The site on this target, an AsnC family transcriptional regulator from Flavobacteriaceae, posed a mixed chemical problem. Methionines and aromatic rings formed a greasy patch beside a strand rich in hydroxyls and backbone polar groups. Covering such a surface means displacing water from both, although buried polar groups generally need new hydrogen-bond partners.

Target sequence: MKLDQIDLKLIEFLQKNCKQTTKELADQLDLSTTAVYERVKKLEKQHIITDYVAIINKDKINRSFIVISHIKIKSHSKDAILKFEKKVNQIPEVLECFHVSGEYDYILKIGVQDMEAYREFMLSKLTTMEEVQSTHSTFVIKEVKNLKTYNIL

Starting design, a 90-residue minibinder: GLSPALVELVKAAVVFAIMENVMNEGKARGDKHAFDGLEIELKKSHYDDDANILTLVVSVNKKATRALLDRVEKKASEQFGVDVRVRLAN

Folding the sequences together gives this model.
């Protein structure tokens, strides 16, 4: 199923403020509230809108200790890849994981409360992963840009 | 000069760079126990704002070579724009 121009505009409005009422959205789109409601439900049912979440200022909740870790794995067999990815998906400190091209195989974004929490993560989770050959980690000094929305045209 | 928050980040980055180097070297030689009982502690730190030098005194219960520390110092200095100096506590 393809998105029409109204669907795209609706997605843009929801990305900017998902707490808007159906009436507010309908006014902006010059549609009935019923038409907007049905379109939002379609987007949700088809997993085009997958989640609604609050975007949090991590500094204010003491979650500013961010590490970017570049991972080399020992084996690139399908079984080794799936095993590594399964383990990573179960680790709550890992916020993002990308399988990448280049010198390294994966890039992780790791977020914790402080230095001691990261020490515990490294000792208990990262060092115990037998699939990992080596890591190269950098600490985030400043998040210059962290865009959570897409430009839809 | 460095902000107090950035100084704390540099301290963490140095400690974990040492830990990471120990881990990578252990894995490279097949030593599954390279981390058993590993203790690293930042004993002292001093930031000289006028000279832009951050001196860190670190206790490590495993052998940490000068070459390892030189790599950590160089990388941290480049990353944070400060002259990072790491010394081992006796």
């Amino acid at each position: 199923m393809k998105l029409d121009q109204i669907d795209l505009k609706l997605i843009e409005f929801l990305q900017k403020n998902c707490k808007q009422t159906t009436k507010e959205l309908a006014d902006q789109l010059d549609l009935s509230t019923t038409a907007v409601y049905e379109r939002v439900k379609k987007l949700e049912k088809q997993h085009i809108i997958t989640d609604y979440v609050a975007i949090i200022n991590k500094d204010k909740i003491n979650r500013s200790f961010i590490v970017i870790s570049h991972i080399k794995i020992k084996s690139h067999s399908k079984d080794a890849i799936l095993k590594f990815e399964k383990k990573v998906n179960q680790i709550p400190e890992v916020l993002e994981c990308f399988h990448v091209s280049g010198e390294y195989d994966y890039i992780l974004k790791i977020g914790v409360q402080d230095m001691e929490a990261y020490r515990e993560f490294m000792l208990s989770k990262l060092t115990t992963m037998e699939e990992v050959q080596s890591t190269h980690s950098t600490f985030v000094i400043k998040e210059v840009k962290n865009l959570k929305t897409y430009n839809i045209l | 000069g460095l902000s107090p928050a950035l100084v704390e980040l540099v301290k963490a980055a140095v400690v974990f760079a040492i830990m990471e180097n120990v881990m990578n070297e252990g894995k490279a030689r097949g030593d599954k126990h390279a981390f058993d009982g590993l203790e690293i502690e930042l004993k002292k730190s001093h930031y000289d704002d006028d000279a832009n030098i951050l001196t860190l005194v670190v206790s490590v219960n495993k052998k940490a070579t000068r070459a390892l520390l030189d790599r950590v110092e160089k990388k941290a200095s480049e990353q944070f724009g400060v002259d990072v100096r790491v010394r081992l506590a006796n």

The binder began with its first helix lying across the site and further contacts coming from a loop and its second helix. All structures and binding effects described here were computed, and none was measured. Each edit was made to the binder's running best and judged against it.

## Trial 1: position 27

The edit was K to V at position 27, in the first helix, where the lysine hydrogen-bonded to the backbone of target M129 and V132. The variant was predicted to bind worse and was dropped. It gave no reliable bound structure to inspect, though a valine side chain cannot donate hydrogen bonds, which may explain the loss.

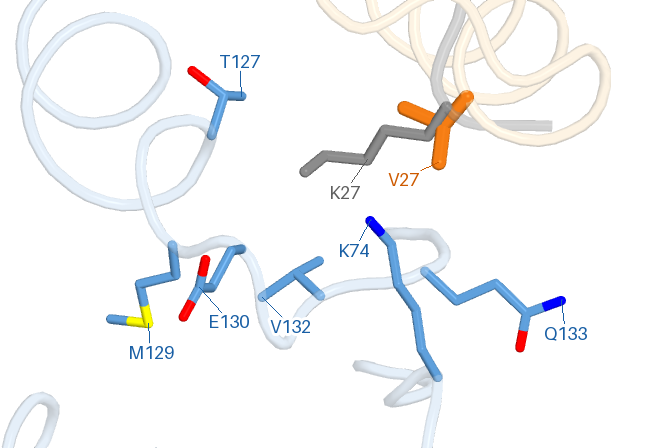
K to V at position 27 near target T127, M129 and V132, with the old side chain gray, the new one orange and target residues blue. Here and below, any dashes link polar atoms that lie close in one sampled model; the text counts only contacts that most of the models share.

## Trial 2: position 75

K to D at position 75 replaced a second-helix lysine that lay against target H136 and hydrogen-bonded to it. This design was predicted to bind better and became the running best. The aspartate only grazed H136, while binder Q79 gained contact with target T138. Removing the long lysine may have let this helix settle more comfortably against the strand.

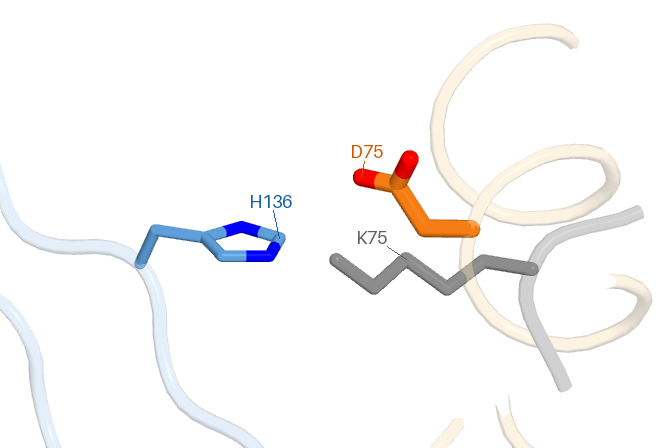
K to D at position 75, beside target H136.

## Trial 3: position 35

In a binder loop, F to V at position 35 removed a ring resting on target T127. Predicted binding improved, and the edit was carried forward. Valine still reached T127, and new packing joined binder M23 to target L126 and binder K27 to target V132. The smaller side chain perhaps made room for the first helix to approach.

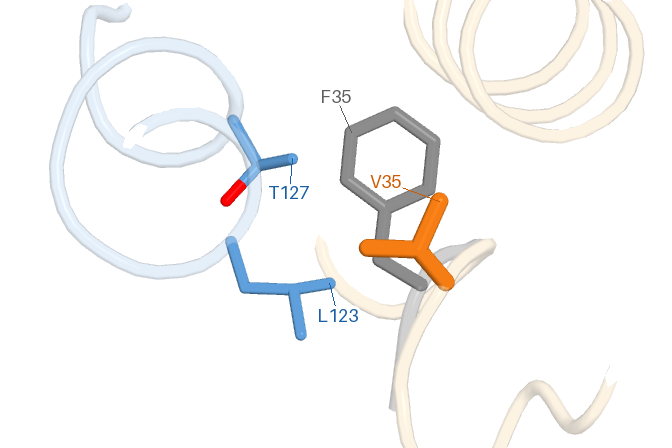
F to V at position 35, with target L123 and T127.

## Trial 4: position 12

A to K at position 12 lengthened a first-helix residue that touched target M115. The result, predicted to bind better, became the running best. Lysine kept the M115 contact and binder M23 gained target M122, although binder L9 lost target F139 and I141, and binder M19 lost target R119. Lysine's hydrocarbon stem may have covered the methionine more fully than a methyl group could.

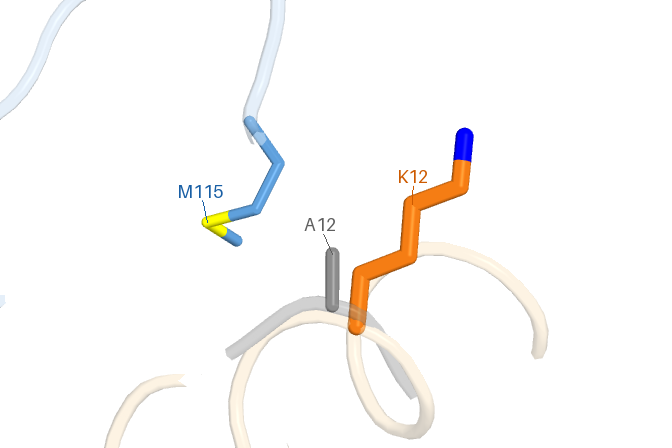
A to K at position 12, next to target M115.

## Trial 5: position 32

K to H at position 32 altered a loop residue with no lasting hold on the target. Predicted binding was about the same, so lysine stayed. Histidine merely brushed target K74, probably too lightly to matter.

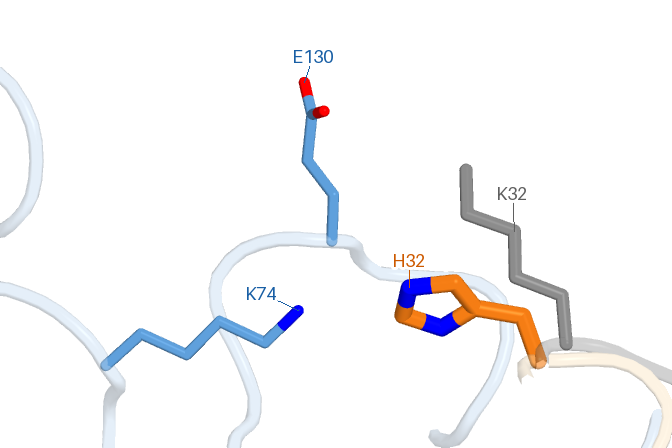
K to H at position 32, with target K74 and E130.

## Trial 6: position 20

The edit was E to S at position 20, in the first helix. The glutamate lay along target T135, H136 and S137, hydrogen-bonding to the hydroxyls of T135 and S137 and to the S137 backbone. The variant was predicted to bind far worse and was set aside. Serine scarcely reached T135, apparently too short to maintain the network. New contacts elsewhere, including a hydrogen bond from binder D75 to target H136, did not compensate.

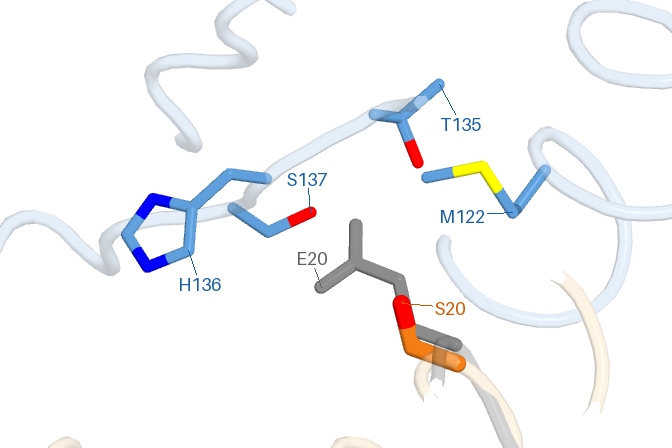
E to S at position 20, with target M122, T135, H136 and S137.

## Trial 7: position 20

E to R at position 20 exchanged the same glutamate, the partner of target T135 and S137, for a longer, positive residue. Binding was again predicted to be far worse, and glutamate remained. The model could not place this binder with confidence. Arginine's side chain donates hydrogen bonds where glutamate's accepts them, so it probably suited this stretch of strand poorly.

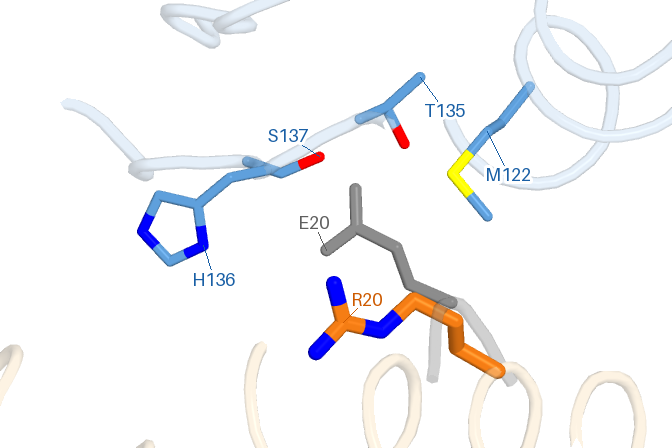
E to R at position 20, near target T135, H136 and S137.

## Trial 8: position 24

One helical turn along, N to T at position 24 replaced an asparagine that touched target S134 and hydrogen-bonded to the backbone of target T135. Predicted to bind worse, the variant was not kept. Threonine still met S134 but made no bond to that backbone, and binder K27 stopped packing against target T127. The hydroxyl presumably lacked the amide's reach.

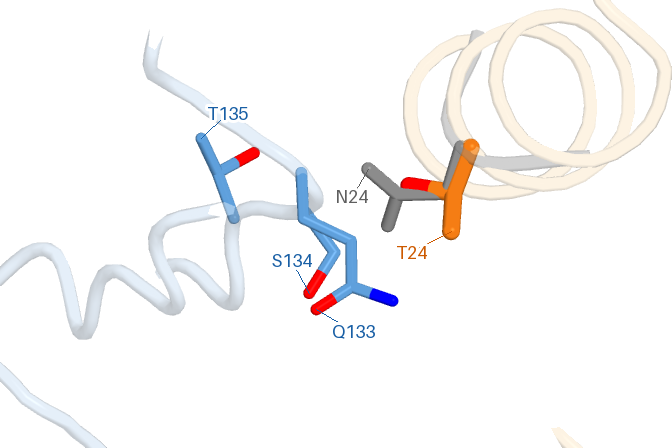
N to T at position 24, with target Q133, S134 and T135.

## Trial 9: position 49

D to A at position 49 took the charge off a loop residue that had no consistent target contact. The prediction hardly moved, and the running best stood. Alanine also stayed clear of the target, which likely explained the indifference.

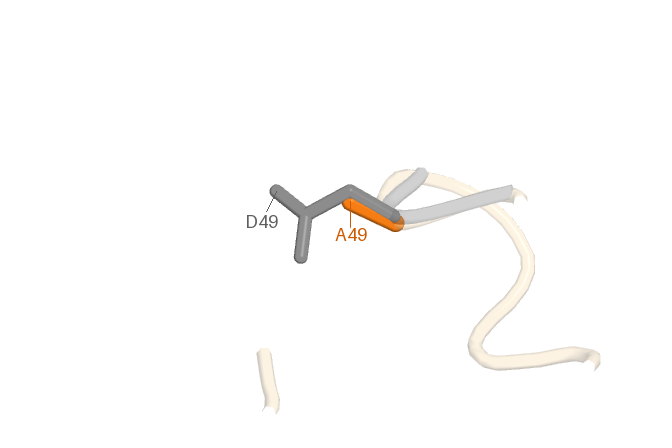
D to A at position 49, with no target residue close enough to draw.

## Trial 10: position 55

On the binder's second strand, T to D at position 55 put a charge on a residue lying outside the interface. The design was predicted to bind about as well as before, and threonine was retained. Aspartate found no target partner and was probably too distant to have an effect.

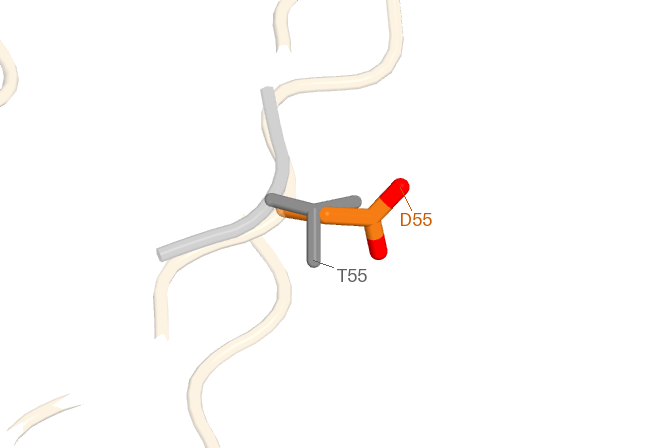
T to D at position 55, with no target residue within drawing range.

## Trial 11: position 23

M to L at position 23 changed a first-helix methionine nestled against target M122, T127 and T135. There was little difference in predicted binding, and the edit was not adopted. Leucine touched only T127, and binder K27 lost its packing on that residue. The methionine's wider reach therefore seemed dispensable when another hydrophobic side chain took its place.

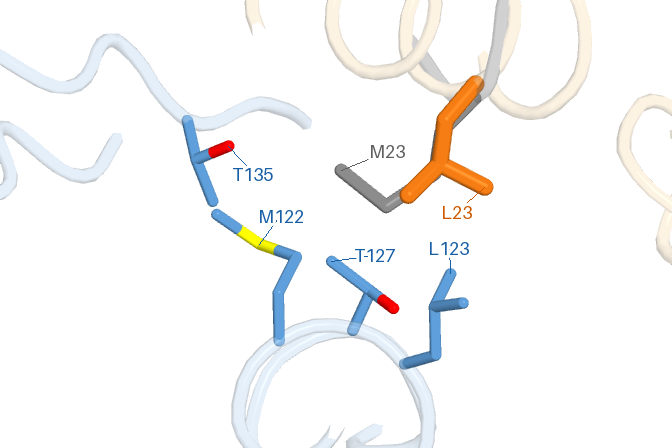
M to L at position 23, among target M122, L123, T127 and T135.

## Trial 12: position 24

N to L at position 24 substituted a nonpolar residue of similar size for the asparagine that met target S134 and the T135 backbone. This version was predicted to bind worse and was discarded. Leucine kept only the S134 contact, binder E20 lost packing against target T135 and H136, and binder K27 came near the like charge of target K74. As with threonine, the missing backbone hydrogen bond was the likely cause.

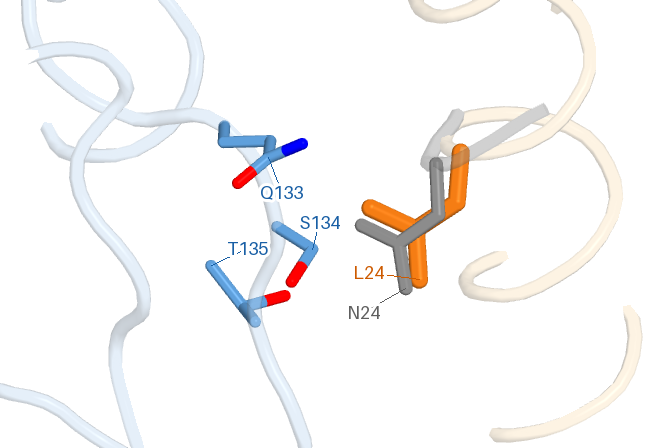
N to L at position 24, beside target Q133, S134 and T135.

## Trial 13: position 20

With E to Y at position 20, an aromatic ring took the place of the carboxylate bonded to target T135 and S137. The prediction was for far worse binding, so glutamate stayed. Tyrosine hydrogen-bonded to the side chain and backbone of T135 but missed S137, and binder N24 lost its hold on the strand. New hydrogen bonds from binder D75 and Q79 did not make up the difference. Like serine and arginine, tyrosine seemed unable to reproduce glutamate's bridge between T135 and S137.

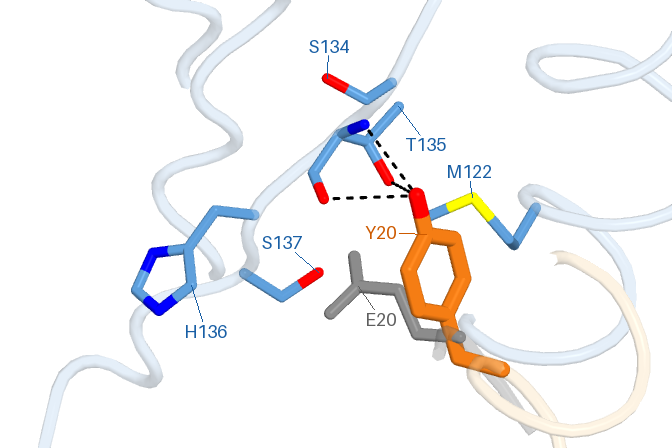
E to Y at position 20, with target S134, T135, H136 and S137.

## Trial 14: position 16

F to S at position 16 replaced a first-helix ring surrounded by target M115, Y118, R119, M122 and F139. The serine design was predicted to bind worse and went no further. It touched only M115 and R119, and among other shifts binder K27 lost its bond to the backbone of target V132. A small polar side chain probably left this largely hydrophobic hollow underfilled.

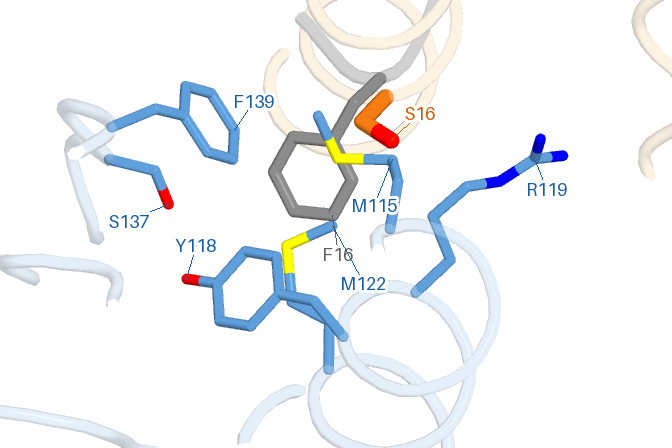
F to S at position 16, among target M115, Y118, R119, M122 and F139.

## Trial 15: position 12

K to E at position 12 reversed the charge of the residue lying against target M115. Predicted binding was essentially unchanged, and lysine was kept. Glutamate made the same contact, suggesting that the earlier gain over alanine came from side-chain length and owed little to positive charge.

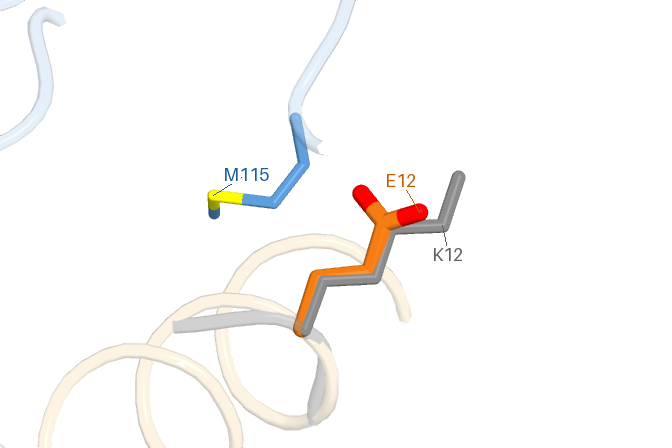
K to E at position 12, beside target M115.

## Trial 16: position 32

K to N at position 32 involved the loop lysine that lacked a stable target partner. The variant was predicted to bind much like the running best and did not replace it. Asparagine, like histidine, only skimmed target K74, consistent with a position on the fringe of the site.

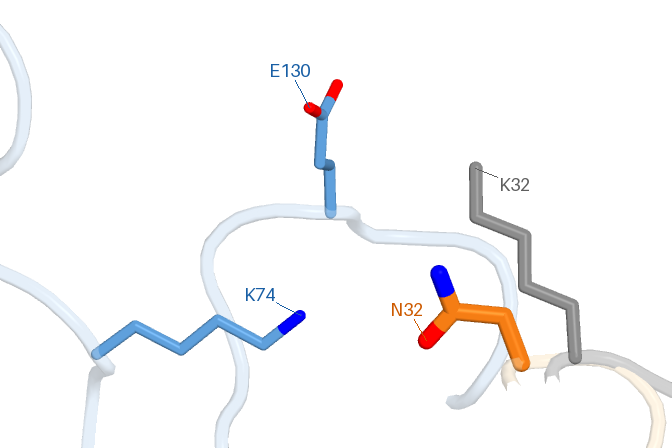
K to N at position 32, near target K74 and E130.

## Trial 17: position 9

Early in the first helix, L to S at position 9 replaced a leucine that now rested on target F65. The design was predicted to bind far worse, and leucine was retained. Serine made no lasting contact, and binder L6, K27 and Q79 lost their packing on target I141, T127 and T138, respectively. Such widespread losses suggested that the leucine helped seat the whole binder.

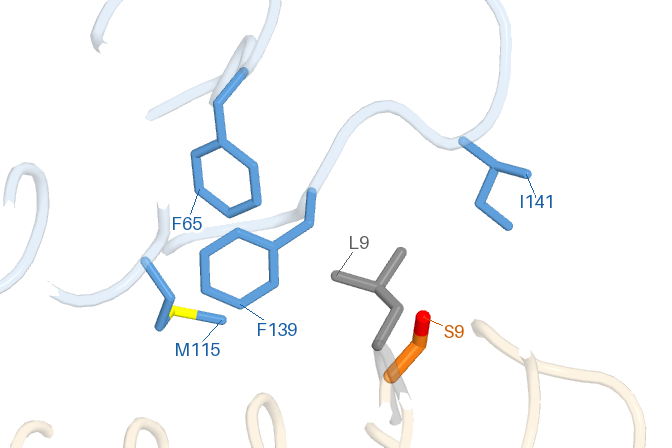
L to S at position 9, with target F65, M115, F139 and I141.

## Trial 18: position 19

M to L at position 19 swapped a first-helix methionine in contact with target L123 for a branched residue. Predicted binding stayed about level, leaving the running best in place. Leucine touched target R119 as well as L123, binder E20 gained target M122, and binder K27 bonded to the backbone of target M129. The contacts did not explain why these additions brought no clear benefit.

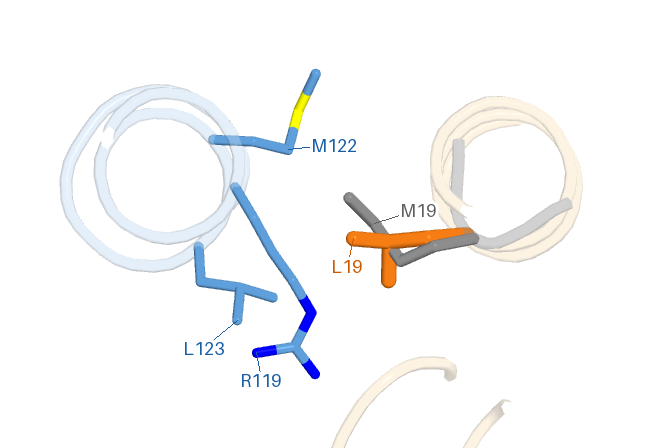
M to L at position 19, with target R119, M122 and L123.

## The overall best design

The overall best carried K to D at position 75, F to V at position 35 and A to K at position 12. It was predicted to bind far better than the start, with a confidently modelled interface.

Final sequence: GLSPALVELVKKAVVFAIMENVMNEGKARGDKHAVDGLEIELKKSHYDDDANILTLVVSVNKKATRALLDRVEKDASEQFGVDVRVRLAN

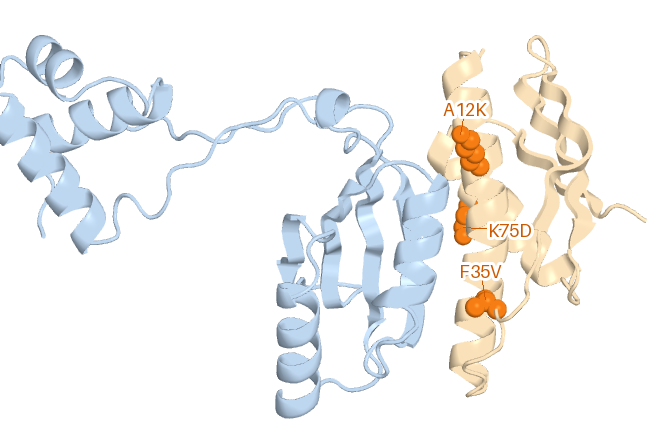
The whole final complex, with the target pale blue, the binder pale orange and side chains that differ from the start as orange spheres.

The predictions favored a first helix that matched both kinds of surface. On the greasy side, they favored large hydrophobic residues, with binder L9 against target F65 and binder F16 among target M115, Y118, M122 and F139. On the polar side, they favored binder E20 bridging target T135 and S137, binder N24 bonding to the T135 backbone, and binder K27 reaching the backbone of the neighboring target loop.

Around this core, predicted binding was better with aspartate than lysine at binder position 75, with valine than phenylalanine at 35, and with a longer side chain of either charge at 12. Methionine and leucine served about equally at 19 and 23, and the edits tried at 32, 49 and 55 made little difference. The changes to avoid, by these predictions, were a small polar residue at 9 or 16, loss of the side chains that bond to target backbone from 24 and 27, and replacement of the glutamate at 20.